An antibody Fv against a Methanosarcinaceae protein adenylyltransferase

The surface this antibody covers mixes charge with a little grease. Aspartates on the target's strands lie near an acidic loop, leucines and isoleucines form a nonpolar patch, and arginines and lysines project from nearby loops and a helix. All structures and binding outcomes here are in silico predictions, not measurements.

Target: MENADRHKELFEKISLFLQKEGATKVAVFGSYARGEEKPESDIDILVEFSETKGLLTLVRIERELSELLRLKVDLLTEESISPYLIDGIKREAKVIST

Starting Fv: VH: EVQLVESGGGLVQPKGSLKLSCAASGFTFTDYRMNWVRQAPGKGLEWVARIDKAVRGFVTYYADSVKDRFTISRDDSQSMLYLQMNNLKTEDTAMYYCVRGSISYWGQGTSVTVSS VL: DIQMTQSPASLSASVGETVTITCRASGNIHGQLAWFQQKQGKSPQLLVYNADNLADGVPSRFSGSGSGTQYSLKINSLQPEDFGSYYCQHWGSDKWTFGGGTKLEIK

A model of the two together, with the target as the first chain:
Amino acid sequence: MENADRHKELFEKISLFLQKEGATKVAVFGSYARGEEKPESDIDILVEFSETKGLLTLVRIERELSELLRLKVDLLTEESISPYLIDGIKREAKVIST
Amino acid sequence: EVQLVESGGGLVQPKGSLKLSCAASGFTFTDYRMNWVRQAPGKGLEWVARIDKAVRGFVTYYADSVKDRFTISRDDSQSMLYLQMNNLKTEDTAMYYCVRGSISYWGQGTSVTVSS
Amino acid sequence: DIQMTQSPASLSASVGETVTITCRASGNIHGQLAWFQQKQGKSPQLLVYNADNLADGVPSRFSGSGSGTQYSLKINSLQPEDFGSYYCQHWGSDKWTFGGGTKLEIK
Repeated sequence: MENADRHKELFEKISLFLQKEGATKVAVFGSYARGEEKPESDIDILVEFSETKGLLTLVRIERELSELLRLKVDLLTEESISPYLIDGIKREAKVIST
Repeated sequence: EVQLVESGGGLVQPKGSLKLSCAASGFTFTDYRMNWVRQAPGKGLEWVARIDKAVRGFVTYYADSVKDRFTISRDDSQSMLYLQMNNLKTEDTAMYYCVRGSISYWGQGTSVTVSS
Repeated sequence: DIQMTQSPASLSASVGETVTITCRASGNIHGQLAWFQQKQGKSPQLLVYNADNLADGVPSRFSGSGSGTQYSLKINSLQPEDFGSYYCQHWGSDKWTFGGGTKLEIK
């Protein structure tokens, strides 16, 4: 409840942008998931797409989203995350769009 | 309280080496990119290096002026940031600041003087 | 690489005056710009992030503005504690870039 209320507009922008790129699930993790963020903090996003995206496409999506938000965006897919880290990230992640 | 405390500065001869440290506390260190920024006496701010966070693979970036001479590294288990400086030049004389990514928090700096 | 051209390099003003400091980027930086204040002998302190948002605890007499390649920091009704150096910074690429700085001195 608290994270959703504090970031409603931000999460709506993220969700709409990524859905236009074919995202089927969007979640935040890191400081935004734990409520430790400051307004200027980077935002960590775990995303699933309906079709696998190439590396250059993911970099473009990440850059364009960062420009839209004026925040540093870390846009990650499960496949791009170390197996050592992914379980912890998935446990803390908070879904903002399905 | 977020704190960044630099150490390891001092006087060193040209072509010498020095390793700077930054102890971080009061935040989840692994969540943040970390940077070194320096300021020569009476001069402006100059970005030196950045190291990315674990989820991004600890990728490093360097200013052209220090590339191949300086190495940034981090130890997330100890919440420490490092800068190994080799082949030092007089133009490396500066106050060196530890800076958390996204720009909000700066340490108080550690002074490096490169002089023969 | 983005270059930041900050002007003026120095500025003298009296308490109560309004001053403006500018930064020009060599390309569009999409509002990915911050302003810092540095008092003599101290570390820089964040004033403005994202071009126009005040950091916590910064007095409302400070304001940032701009878009594209042109950005400004305005200080209304200068106070004695506002004198010092000011820097703009672009953070949106792999490398950070600082403006050359502006030294604001009391007249």

Numbering runs sequentially along each chain. In the starting model, heavy-chain Arg33, Lys53 and Arg56 converge on target Asp74, while the light chain mainly covers the target loop from Arg70 to Lys72. This design is the first lead.

Heavy-chain A54E has improved predicted affinity over the starting design. In CDR-H2, Ala54 only grazes target Leu85, whereas glutamate packs against it. No salt bridge appears, so the benefit probably comes from the longer side chain's methylenes reaching the leucine. This mutant becomes the current lead.

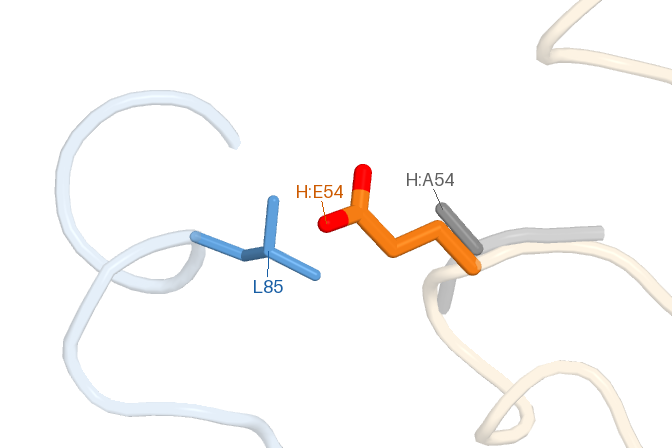
Heavy-chain A54E beside target Leu85, with the old side chain gray, the new one orange and the target's residues blue. Dashes in these pictures mark polar contacts in a single prediction; the discussion ignores those that don't recur across predictions.

According to the structural model, heavy-chain R33K+V55F decreases binding. Lys33 in CDR-H1 keeps the arginine's salt bridge to target Asp74 but not to Asp42, which heavy-chain Lys53 picks up. Phe55 in CDR-H2 trades the valine's packing on target Ile81 and Leu85 for Asp44 and Ile89. The ring may fit this patch less well, though the edits cannot be separated.

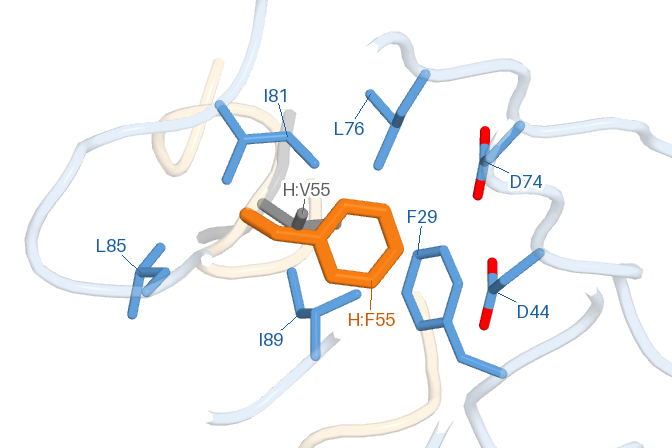
Heavy-chain V55F among target Phe29, Asp44, Leu76, Ile81, Leu85 and Ile89.

Against the current lead, heavy-chain E54D+S104Y with light-chain W91M is predicted to make a poorer binder. Asp54 still packs on target Leu85, but Tyr104 in CDR-H3 hardly reaches target Glu40, where serine packed. In CDR-L3, Trp91 lies across target Arg70, Leu71 and Lys72, while methionine merely brushes Lys72. Losing that broad aromatic face is a plausible cost.

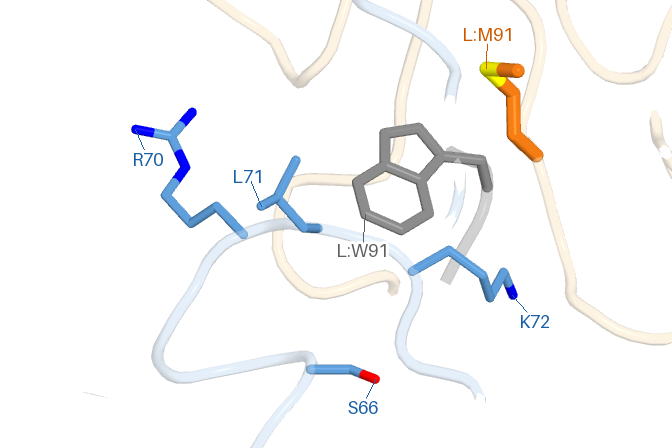
Light-chain W91M near target Arg70, Leu71 and Lys72.

Once heavy-chain D31M+R56T and light-chain W91L are introduced, the Fv is expected to bind far more weakly. The model finds no reliable placement, so only the old contacts are informative. The edits remove Asp31's salt bridge to target Arg34, Arg56's pairing with target Glu62 and Asp74, and the tryptophan's packing. Any of these could matter.

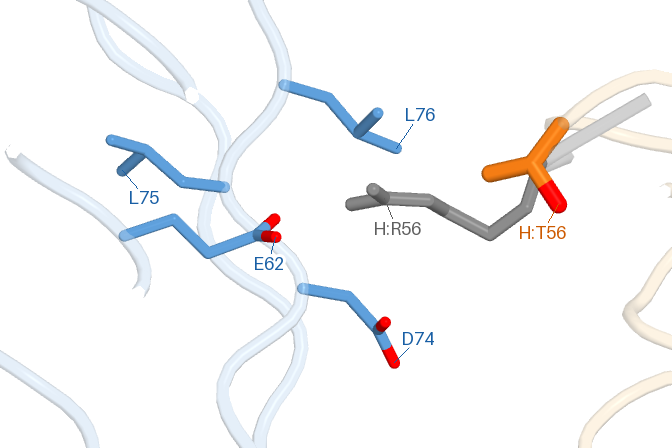
Heavy-chain R56T, laid onto the earlier design's pose, near target Glu62, Asp74 and Leu76.

The predicted outcome of heavy-chain R33H+F58G with light-chain A55M is an improvement. His33 hydrogen-bonds to target Asp74 in place of arginine's salt bridges to Asp42 and Asp74, suggesting that a full positive charge is dispensable here. Met55 in CDR-L2 reaches target Glu40, which alanine did not, and neither residue at heavy-chain 58 makes steady contact. No single edit can take the credit, and all are carried forward as the current lead.

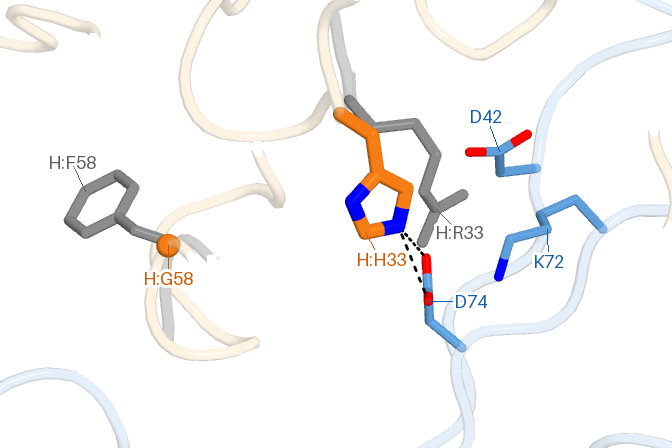
Heavy-chain R33H+F58G, shown with target Asp42, Lys72 and Asp74.

The heavy-chain Y32T mutant is predicted to roughly keep the current lead's affinity. Tyr32 in CDR-H1 only skims target Ser31 and Ser41, and threonine makes no lasting contact, so the ring appears to contribute little. The edit is not kept.

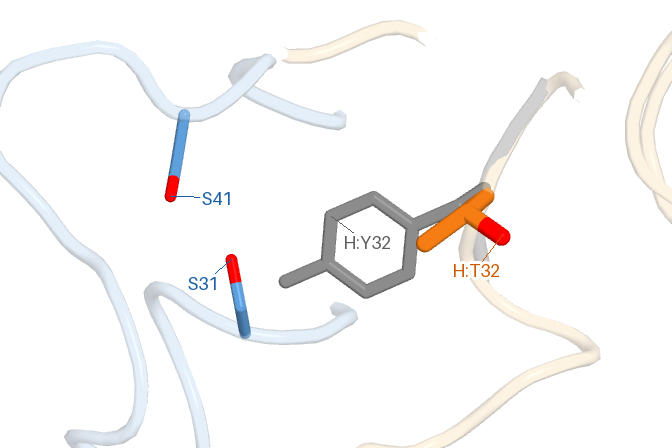
Heavy-chain Y32T near target Ser31 and Ser41.

For heavy-chain T28S with light-chain Y49N, predicted affinity is greatly diminished. Ser28 in CDR-H1 preserves the hydrogen bond to target Arg34 but loses threonine's packing. At framework position 49, asparagine scarcely meets target Glu40, on which tyrosine rested. Light-chain Gln32 also loses its hydrogen bond to target Ser66, and Trp91 its packing on Arg70, which suggests a wider loosening of the light chain.

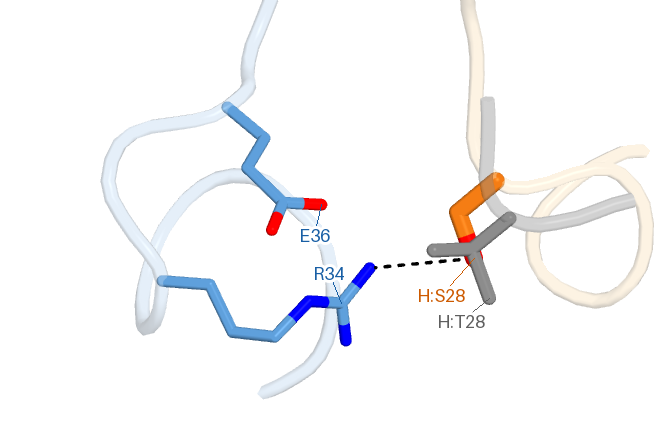
Heavy-chain T28S near target Arg34 and Glu36.

In the structural model, heavy-chain D31G decreases binding. Asp31 in CDR-H1 forms a salt bridge with target Arg34 despite sitting near the like-charged Glu36, and glycine holds neither interaction. As this edit stands alone, the attraction seems to outweigh the repulsion, although glycine may also loosen the loop.

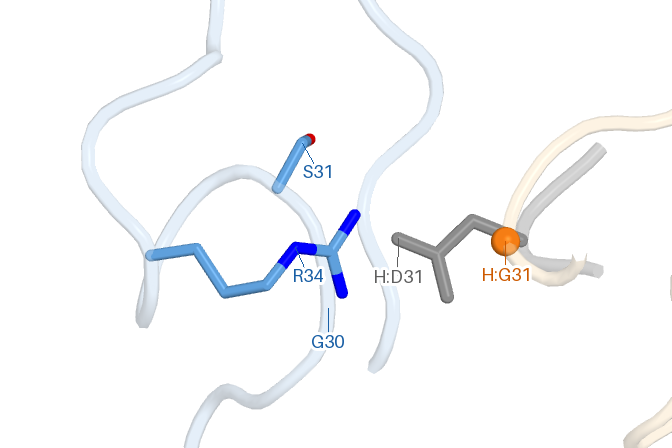
Heavy-chain D31G near target Gly30, Ser31 and Arg34.

Compared with the current lead, heavy-chain E54K+I103P is predicted to give a much poorer binder. Lys54 packs on target Leu85 as glutamate does. Pro103 in CDR-H3 gains packing on target Lys38, Glu40 and Ser41, where isoleucine had no steady contact, while heavy-chain Thr28 lets go of target Arg34. These contacts do not explain so large a drop; charge reversal or a proline-distorted loop might.

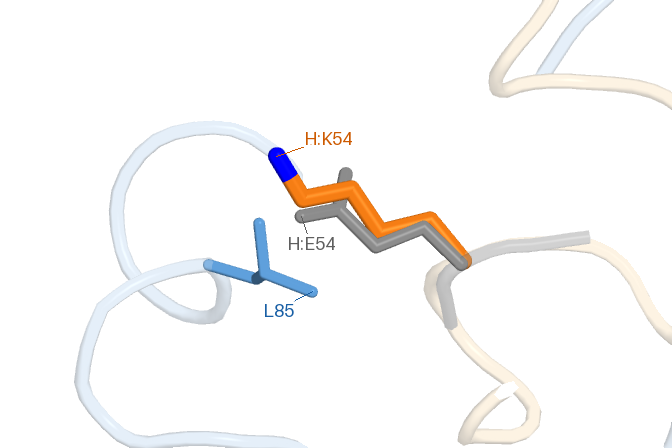
Heavy-chain E54K beside target Leu85.

With heavy-chain S104F and light-chain A51P in place, the Fv becomes a weaker binder in the model. Phe104 packs on target Glu40 but cannot make serine's hydrogen bond. Pro51, like alanine, hardly touches target Arg70, yet neighboring light-chain Asp52 loses its salt bridge to that arginine, and Tyr49 and Met55 leave Glu40. Either the ring or a stiffened CDR-L2 could be responsible.

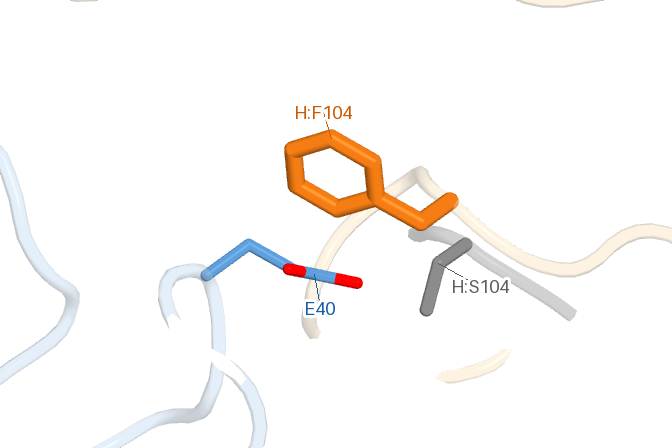
Heavy-chain S104F beside target Glu40.

The computed result of heavy-chain R50K+S102R with light-chain D52E is a large loss. Lys50 in CDR-H2 escapes arginine's like-charge approach to target Lys72. In CDR-H3, Arg102 replaces a marginal serine contact with a salt bridge to target Asp42 and a hydrogen bond to the Glu40 backbone. However, light-chain Glu52 fails to keep aspartate's pairing with target Arg70, and heavy-chain His33 shifts from Asp74 to Asp42. The new bonds may come at the expense of better ones.

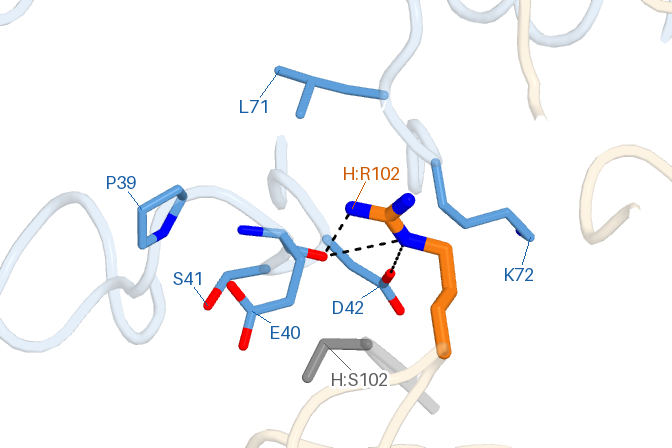
Heavy-chain S102R near target Glu40, Ser41 and Asp42.

The mutant with heavy-chain K53Y and light-chain Y49R is expected to lose much of its affinity. It cannot be placed with confidence. In the current lead, Lys53 in CDR-H2 bridges target Asp44 and Asp74, a charge pairing tyrosine cannot supply, and Tyr49 packs on target Glu40. Their separate costs are unknown.

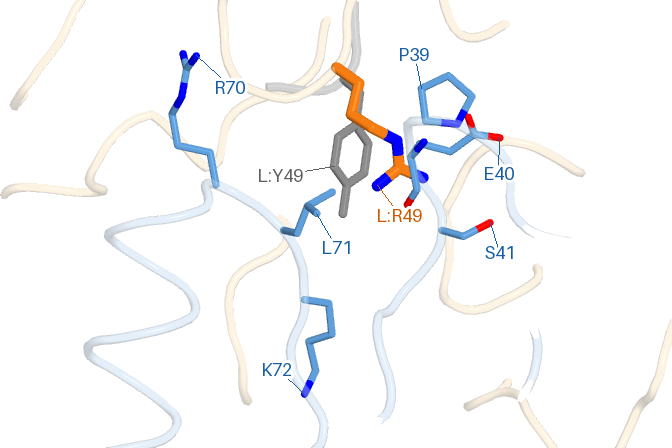
Light-chain Y49R, laid onto the earlier design's pose, near target Pro39, Glu40, Arg70 and Leu71.

Heavy-chain Y32L+S102H shows sharply diminished predicted affinity. Leu32 makes no steady contact, much like the tolerated threonine, which casts more suspicion on position 102. His102 packs on and hydrogen-bonds to target Ser41, but heavy-chain Ser104 stops packing on target Glu40. A side chain larger than serine may push CDR-H3 out of position.

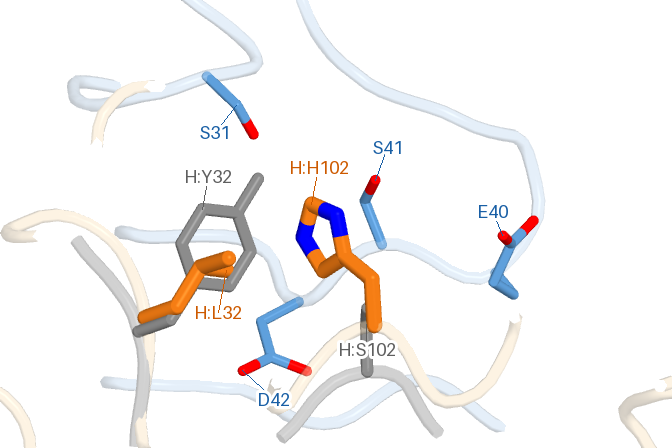
Heavy-chain Y32L+S102H near target Ser31, Glu40, Ser41 and Asp42.

According to the model, heavy-chain K53G+S102N greatly decreases binding. No trustworthy complex emerges. Glycine removes the lysine's charge from between target Asp44 and Asp74, while asparagine enlarges a residue that only brushed target Glu40, Ser41 and Asp42. Both changes echo earlier losses, but neither is isolated.

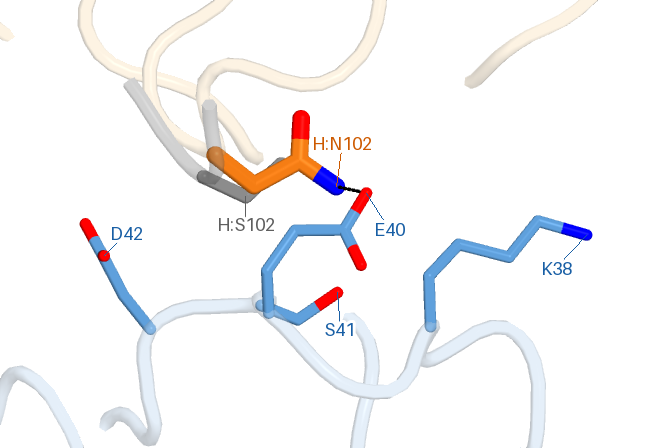
Heavy-chain S102N near target Lys38, Glu40, Ser41 and Asp42.

Against the current lead, heavy-chain V55R with light-chain N50R is predicted to leave a far poorer binder. Arg55 gains a salt bridge to target Asp44 but abandons the valine's packing on Ile81, Leu85 and Ile89, probably a bad trade on a nonpolar patch. In CDR-L2, Arg50 exchanges a backbone hydrogen bond with target Arg70 for one to the Leu69 backbone, and brings positive charge to an already basic loop.

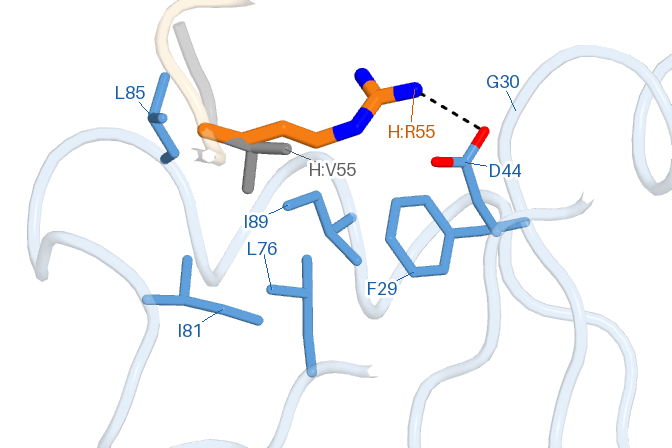
Heavy-chain V55R among target Phe29, Asp44, Leu76, Ile81, Leu85 and Ile89.

Once heavy-chain R56K+G101N is introduced, the Fv is predicted to bind more tightly. Lys56 in CDR-H2 retains the salt bridge to target Glu62 and packing on Asp74 and Leu76, giving up the salt bridge to Asp74. Asn101 in CDR-H3 hydrogen-bonds to target Asp42, which glycine barely approached, and heavy-chain Ser102 now packs on Glu40. Firmer contact with the acidic loop may explain the gain, though the edits are only tested together. Both are kept.

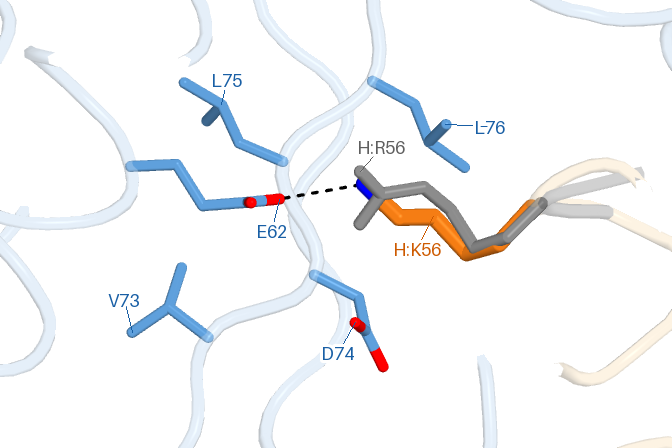
Heavy-chain R56K near target Glu62, Asp74 and Leu76.

This last mutant is the best overall, with a confidently modelled interface and far better predicted binding than the start. It carries heavy-chain R33H+A54E+R56K+F58G+G101N and light-chain A55M.

Final Fv: VH: EVQLVESGGGLVQPKGSLKLSCAASGFTFTDYHMNWVRQAPGKGLEWVARIDKEVKGGVTYYADSVKDRFTISRDDSQSMLYLQMNNLKTEDTAMYYCVRNSISYWGQGTSVTVSS VL: DIQMTQSPASLSASVGETVTITCRASGNIHGQLAWFQQKQGKSPQLLVYNADNLMDGVPSRFSGSGSGTQYSLKINSLQPEDFGSYYCQHWGSDKWTFGGGTKLEIK

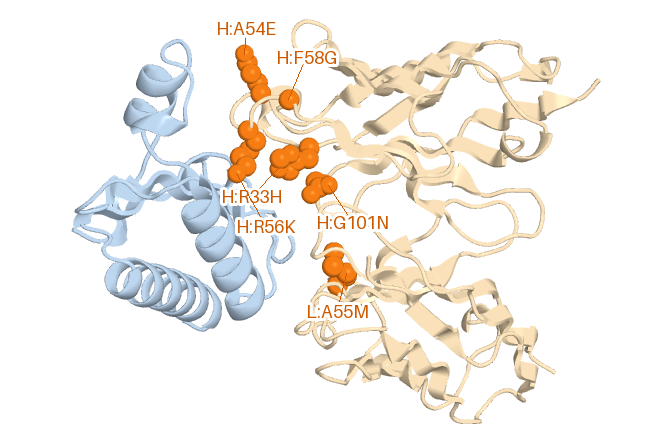
The whole final complex, with the target pale blue, the binder pale orange and side chains that differ from the start as orange spheres.

On the heavy chain, the predictions favor a lysine at 53 between target Asp44 and Asp74, a long cation at 56 facing Glu62, and histidine at 33 hydrogen-bonding to Asp74. They favor compact, nonpolar Val55 on the target's Leu76, Ile81, Leu85 and Ile89 patch, with Glu54 reaching Leu85, and an aspartate at 31 opposite Arg34. Along target Glu40 to Asp42, the preferred side chains are small and polar: heavy-chain Asn101, Ser102 and Ser104.

On the light chain, they favor aromatic Trp91 and Tyr49 over the target's Arg70 to Lys72 loop and Glu40, with Met55 also against Glu40, and Asn50 and Asp52 holding Arg70. The changes to avoid are removing the charge at heavy-chain 31 or 53, adding bulk at heavy-chain 55, 102 or 104, replacing those light-chain aromatics, and putting proline at heavy-chain 103 or light-chain 51. Apart from the Asp31 warning, these rest on combined edits and are less certain. Across the mutants, a new salt bridge is no guarantee of better predicted binding when established contacts are lost along the way.